Engineer: The target is a GIY-YIG domain-containing protein from Scleractinia, possibly just one domain of it.

Target sequence: MVSNICTRLLKKEWRLYELDRVPHLEGIYIIGITGRDKSDSYEETNVLYVGRTNDVHRRLGEHTRQNLKIDEFVKNQFEKNKGRDLRVKWIEEKNDDHTEKEYIDCIAKKLGYSPEYNIRR

Starting minibinder: MSKRAYELFEEMLNEMSPKGLKKFKKALKEGKKKYDFSLKQNEDGDYVISVSDKNGKSVFEQILDSSFITEEEAQLILEAAKEVAAKN

Analyst: Every structure and outcome here is a computer prediction, and none is an experimental measurement.

Engineer: Take I63G+A85I on the binder. I63, in strand 3, grazes target R59 and L68, while A85, in helix 3, has no steady contact.

Analyst: Computed binding goes down, and the binder has no reliable placement. Glycine may loosen the strand, or isoleucine may crowd the helix, but the swaps can't be separated. The starting design remains the parent, the best design so far.

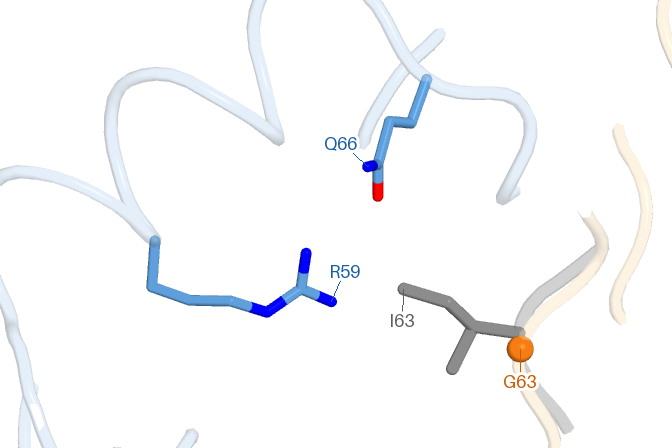
The I63G swap near target R59 and Q66, with the old side chain gray, the new one orange and target residues blue. The close-ups each come from a single predicted structure, whose polar contacts are dashed; a bond that most other predictions lack is treated as absent in the text.

Engineer: What about L8R+Q62N? L8 in helix 1 makes no lasting target contact, and Q62 in strand 3 brushes target N67 and L68.

Analyst: The pair is predicted to destabilize the complex, leaving the docking uncertain. Replacing leucine with a charged residue could disturb the binder's fold, and asparagine has less reach than glutamine. Either might matter.

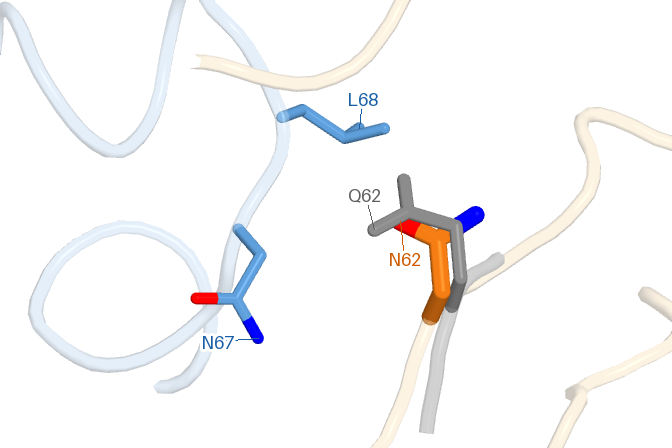
Q62N beside target N67 and L68.

Engineer: And P18F+F60H? P18 in helix 2 lightly touches target E72, and F60 in strand 3 rests against target N67.

Analyst: Computed binding is about unchanged, so the parent stays. F18 makes a backbone hydrogen bond to E72, which proline, lacking an amide hydrogen, cannot donate. H60 only skims N67, though binder S17 now leans on it. Gains and losses may cancel.

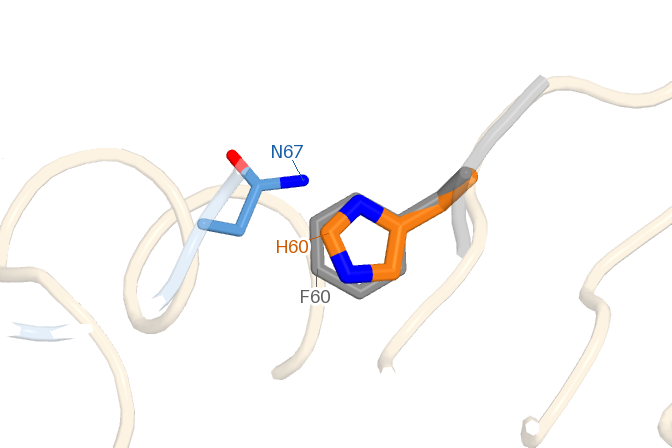
F60H next to target N67.

Engineer: How does S17G fare? This loop serine shares a backbone hydrogen bond with target N67 and sits against target E72.

Analyst: Computed binding goes up sharply, and this variant becomes the parent. G17 keeps the bond to N67, while the backbones of binder K19 and G20 gain hydrogen bonds to E72. Removing the side chain probably lets E72 reach the start of helix 2, where exposed amide groups suit a carboxylate.

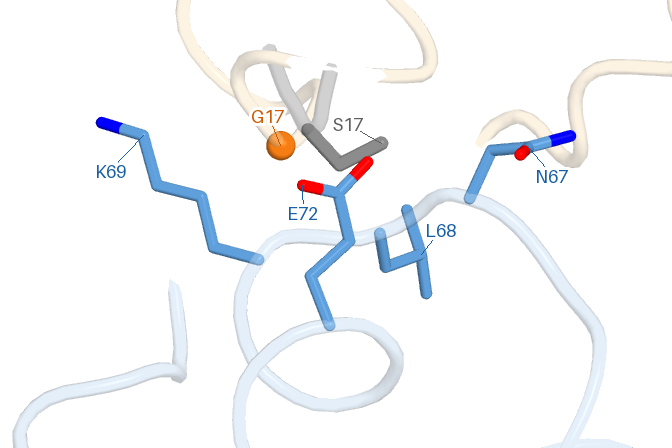
S17G among target N67, L68, K69 and E72.

Engineer: Consider E15K, in helix 1. The glutamate bonds backbone to backbone with target K69 and lies against target I119.

Analyst: That is predicted to destabilize the complex severely. K15 retains both contacts, binder E11 meets target R121, and binder F68 shifts from R121 to target R120. The likely trouble is a positive charge near the target's basic tail.

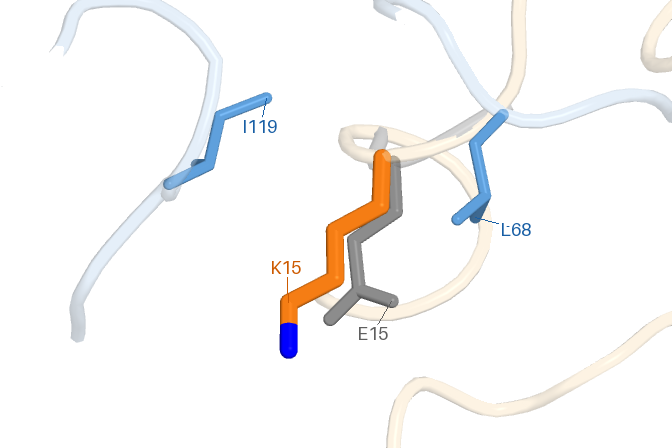
E15K with target L68 and I119.

Engineer: What happens with E73R? In the parent, this helix 3 glutamate forms a salt bridge with target R121.

Analyst: Computed binding goes down. R73 finds no steady partner, presumably because an attraction to R121 has become a repulsion.

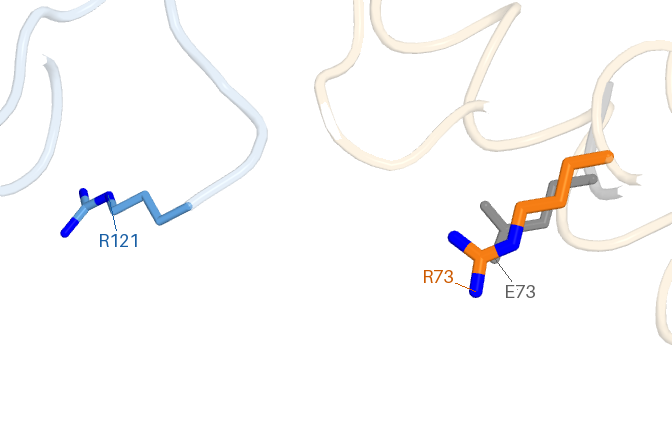
E73R and target R121.

Engineer: Now E43A+D44E, in a binder loop. Both residues form salt bridges with target R58 and hydrogen bonds with target N54, and D44 also bonds to and nestles against target T53.

Analyst: A large drop in computed binding follows. A43 loses contact, and E44 merely rests on R58. Binder D46 ends up near the like charge of target E62, and binder F68 leaves target K101, though binder I63 gains target Q66. The polar network probably depends on side chain length as well as charge, but neither swap is isolated.

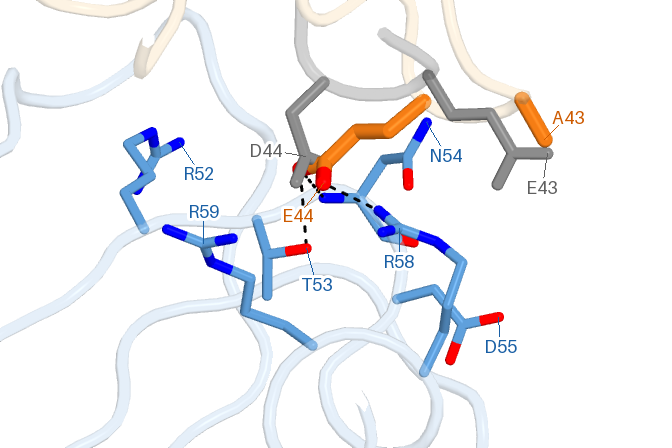
E43A+D44E facing target T53, N54 and R58.

Engineer: How about E15L+P18I? E15 has its backbone bond to target K69 and its contact with target I119, and P18 just reaches target E72.

Analyst: Together they are predicted to destabilize the complex. L15 preserves those contacts and I18 adds a backbone bond to E72, but binder D44 comes close to acidic target E62. As with lysine, losing the negative charge at 15 may be costly, although I18 could contribute.

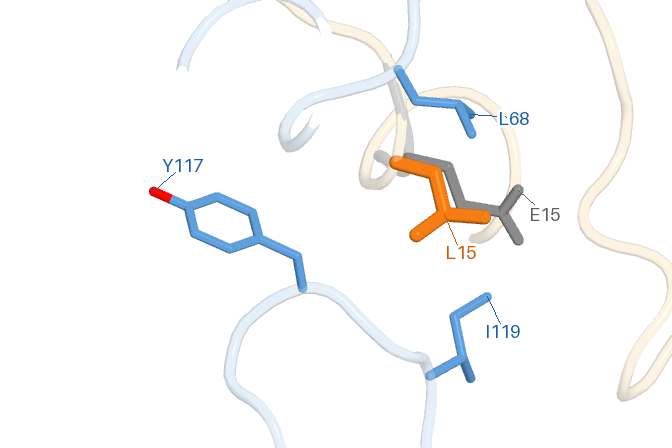
E15L near target L68, Y117 and I119.

Engineer: What does G20H do? G20, in helix 2, hydrogen bonds to target E72 through its backbone.

Analyst: Computed binding goes down steeply, and no dependable bound arrangement emerges. The likely reason is space: a histidine ring may block the close approach of E72 to the helix.

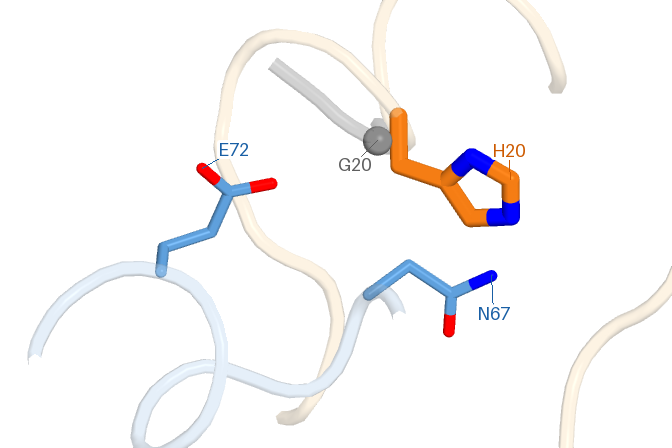
G20H by target N67 and E72.

Engineer: Take E43D+F60V. E43 has a backbone bond to target N54 and a salt bridge with target R58, and F60 lies against target N67.

Analyst: This variant is predicted to destabilize the complex. D43 keeps only the N54 bond, and V60 hardly reaches N67. Binder E11 and E15 gain salt bridges to target R120, while binder E73 loses its bridge to target R121. Both new side chains may simply be too short.

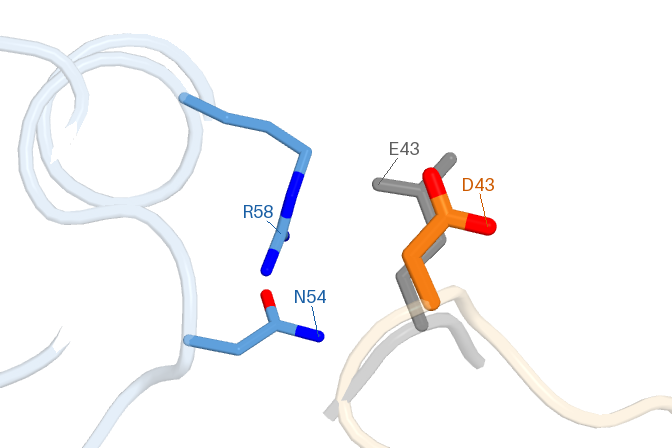
E43D alongside target N54 and R58.

Engineer: And S58T+Q62I? Binder S58 is a loop residue without steady target contact, and Q62 grazes target N67 and L68.

Analyst: Computed binding goes up, and both swaps join the parent. T58 stays off the interface, while I62 settles against L68. Isoleucine suits both a strand and a leucine neighbor, making it the likelier contributor, though that is an inference. Binder E11 and E15 again bridge to target R120 as E73 lets go of R121. That also happens with E43D+F60V, so it is no guarantee of a gain.

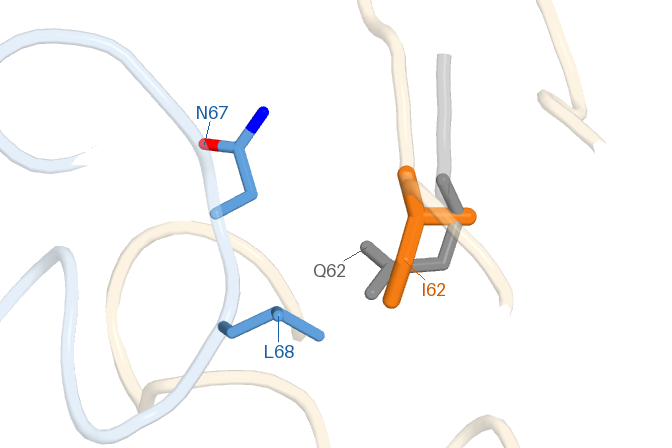
Q62I beside target N67 and L68.

Engineer: What of E61F+F68T? E61 in strand 3 hydrogen bonds to target Q66 and, by its backbone, to target N67. F68, in a binder loop, lies against target K101, R120 and R121.

Analyst: They are predicted to destabilize the complex greatly, with no trustworthy docking left. Phenylalanine can't reproduce the side chain bond to Q66, and threonine offers little surface to the long stems of lysine and arginine. Either loss could be responsible.

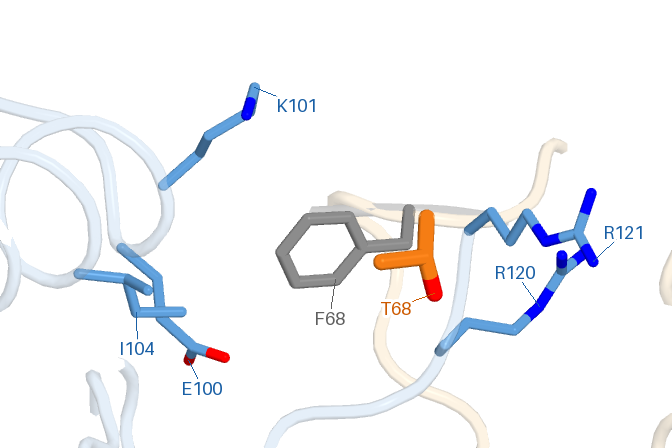
F68T amid target K101, R120 and R121.

Engineer: Consider M16V+I63M. The loop residue M16 brushes target N67, L68 and K69, and I63 rests on target Q66.

Analyst: Here computed binding goes down. V16 keeps the same faint contacts, M63 lies against target R59 instead of Q66, and binder I69 loses touch with target R120. Methionine may support the strand less well than isoleucine, or valine may alter the loop.

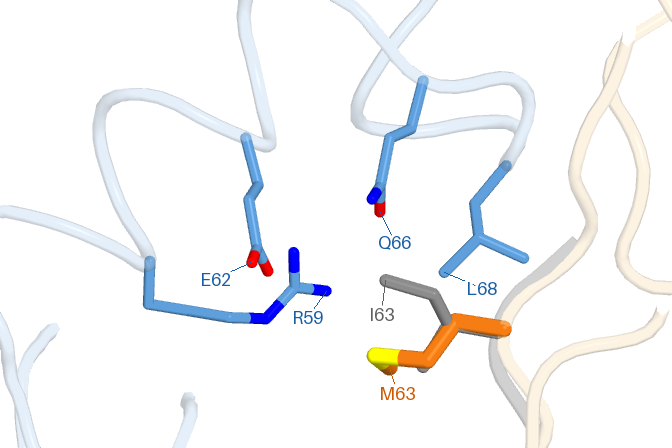
I63M with target R59, E62, Q66 and L68.

Engineer: How does P18D+I63F compare? P18 is at the edge of target E72, and I63 is against target Q66.

Analyst: Computed binding goes down by a wide margin, and the binder's position becomes uncertain. Aspartate could repel E72, and phenylalanine could be too bulky near Q66. The pair doesn't reveal which matters more.

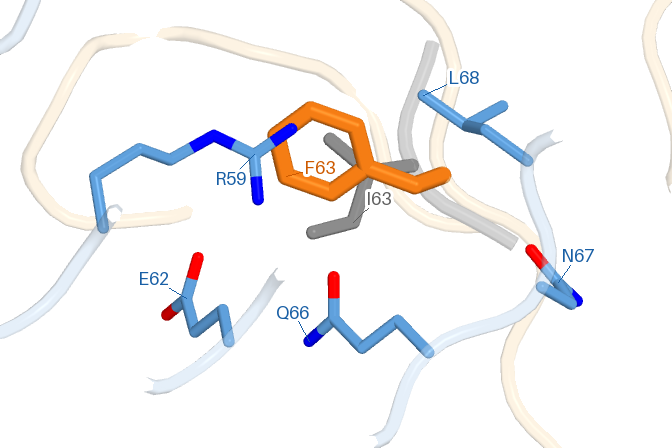
I63F near target R59, E62, Q66, N67 and L68.

Engineer: What about Y6K+K32A? Y6 is in helix 1 and K32 in a loop, and neither has steady contact with the target.

Analyst: The pair is predicted to stabilize the complex and is carried into the parent. Neither new residue engages the target, so the contacts don't explain the gain. An effect on the binder's own fold is possible.

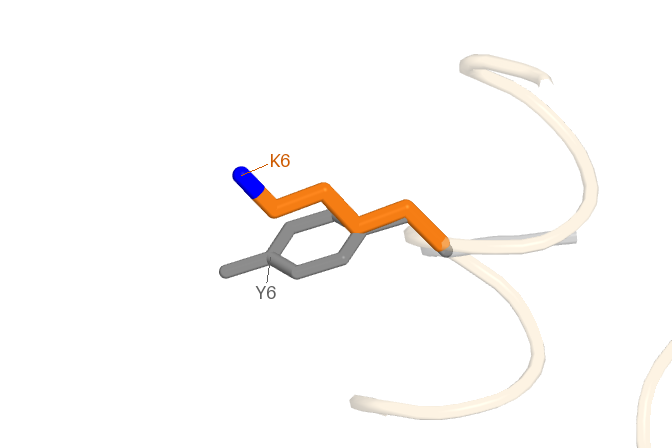
Y6K, with no target residue close enough to be drawn.

Engineer: And G20L+S67Y? G20 has its backbone bond to target E72, and binder S67, in a loop, skims target E100.

Analyst: The complex is predicted to be strongly destabilized, and the binder has no convincing placement. This fits the idea from G20H that position 20 lacks room for a large side chain, although the tyrosine may also interfere.

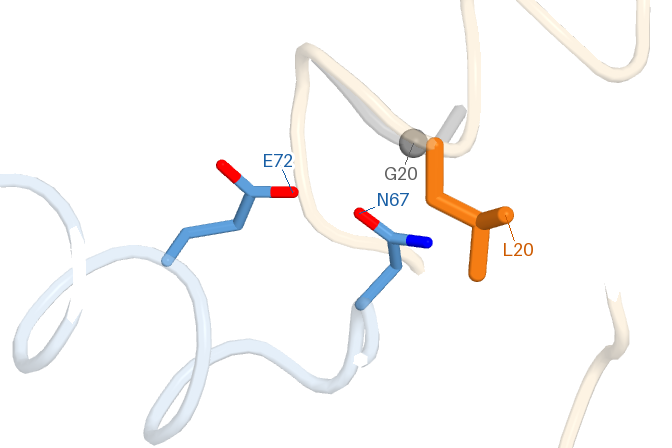
G20L by target N67 and E72.

Engineer: Take P18K+F60L. P18 lightly touches target E72, and F60 sits against target N67.

Analyst: Computed binding goes down heavily. K18 makes a backbone bond to E72 and L60 still meets N67, but binder I62 loses its contact with target L68. A smaller residue at 60 might let the strand shift, though the contacts hardly explain so large a drop.

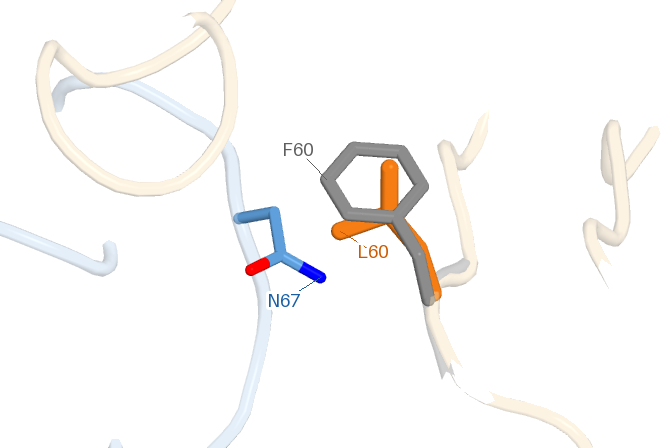
F60L next to target N67.

Engineer: Which design is best overall?

Analyst: It is the one carrying Y6K+S17G+K32A+S58T+Q62I. Its computed binding is far above that of the start, and its interface is predicted with confidence.

Final sequence: MSKRAKELFEEMLNEMGPKGLKKFKKALKEGAKKYDFSLKQNEDGDYVISVSDKNGKTVFEIILDSSFITEEEAQLILEAAKEVAAKN

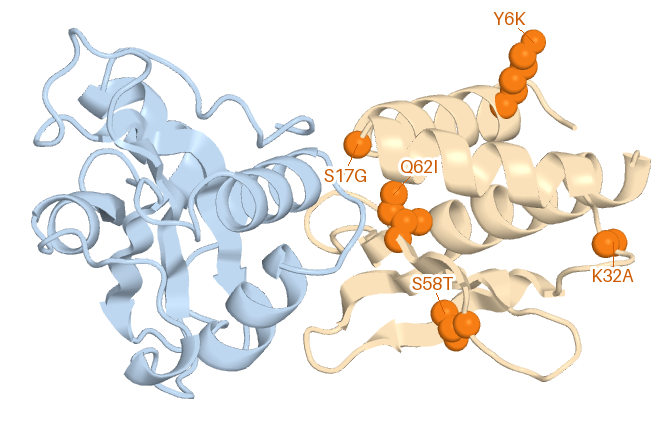
The whole final complex, with the target pale blue, the binder pale orange and side chains that differ from the start as orange spheres.

Engineer: So what does this target want from a binder?

Analyst: The predictions favor a close backbone fit along target N67 to E72. Binder N14 and E15 bond to K69, G17 and E61 to N67, and K19 and G20 to E72. Glycine at 17 is the clearest single gain, and glycine at 20 appears to leave necessary room. An extra backbone bond from position 18 never comes with an improvement, so there is no evident reason to replace the proline.

Along binder strand 3, they favor phenylalanine at 60 against target N67, glutamate at 61 for target Q66, and isoleucines at 62 and 63 against target L68 and Q66. Binder F68 supplies a broad ring for target K101, R120 and R121. These preferences come from paired swaps, so they are less certain.

They also favor acids facing the target's arginines: binder E11 and E15 at R120, and E43 and D44 by R58, with D44 also holding T53 and N54. The changes to avoid are positive charge at binder 15 or 73, bulk at 20 and, more tentatively, altered side chain lengths at 43 and 44.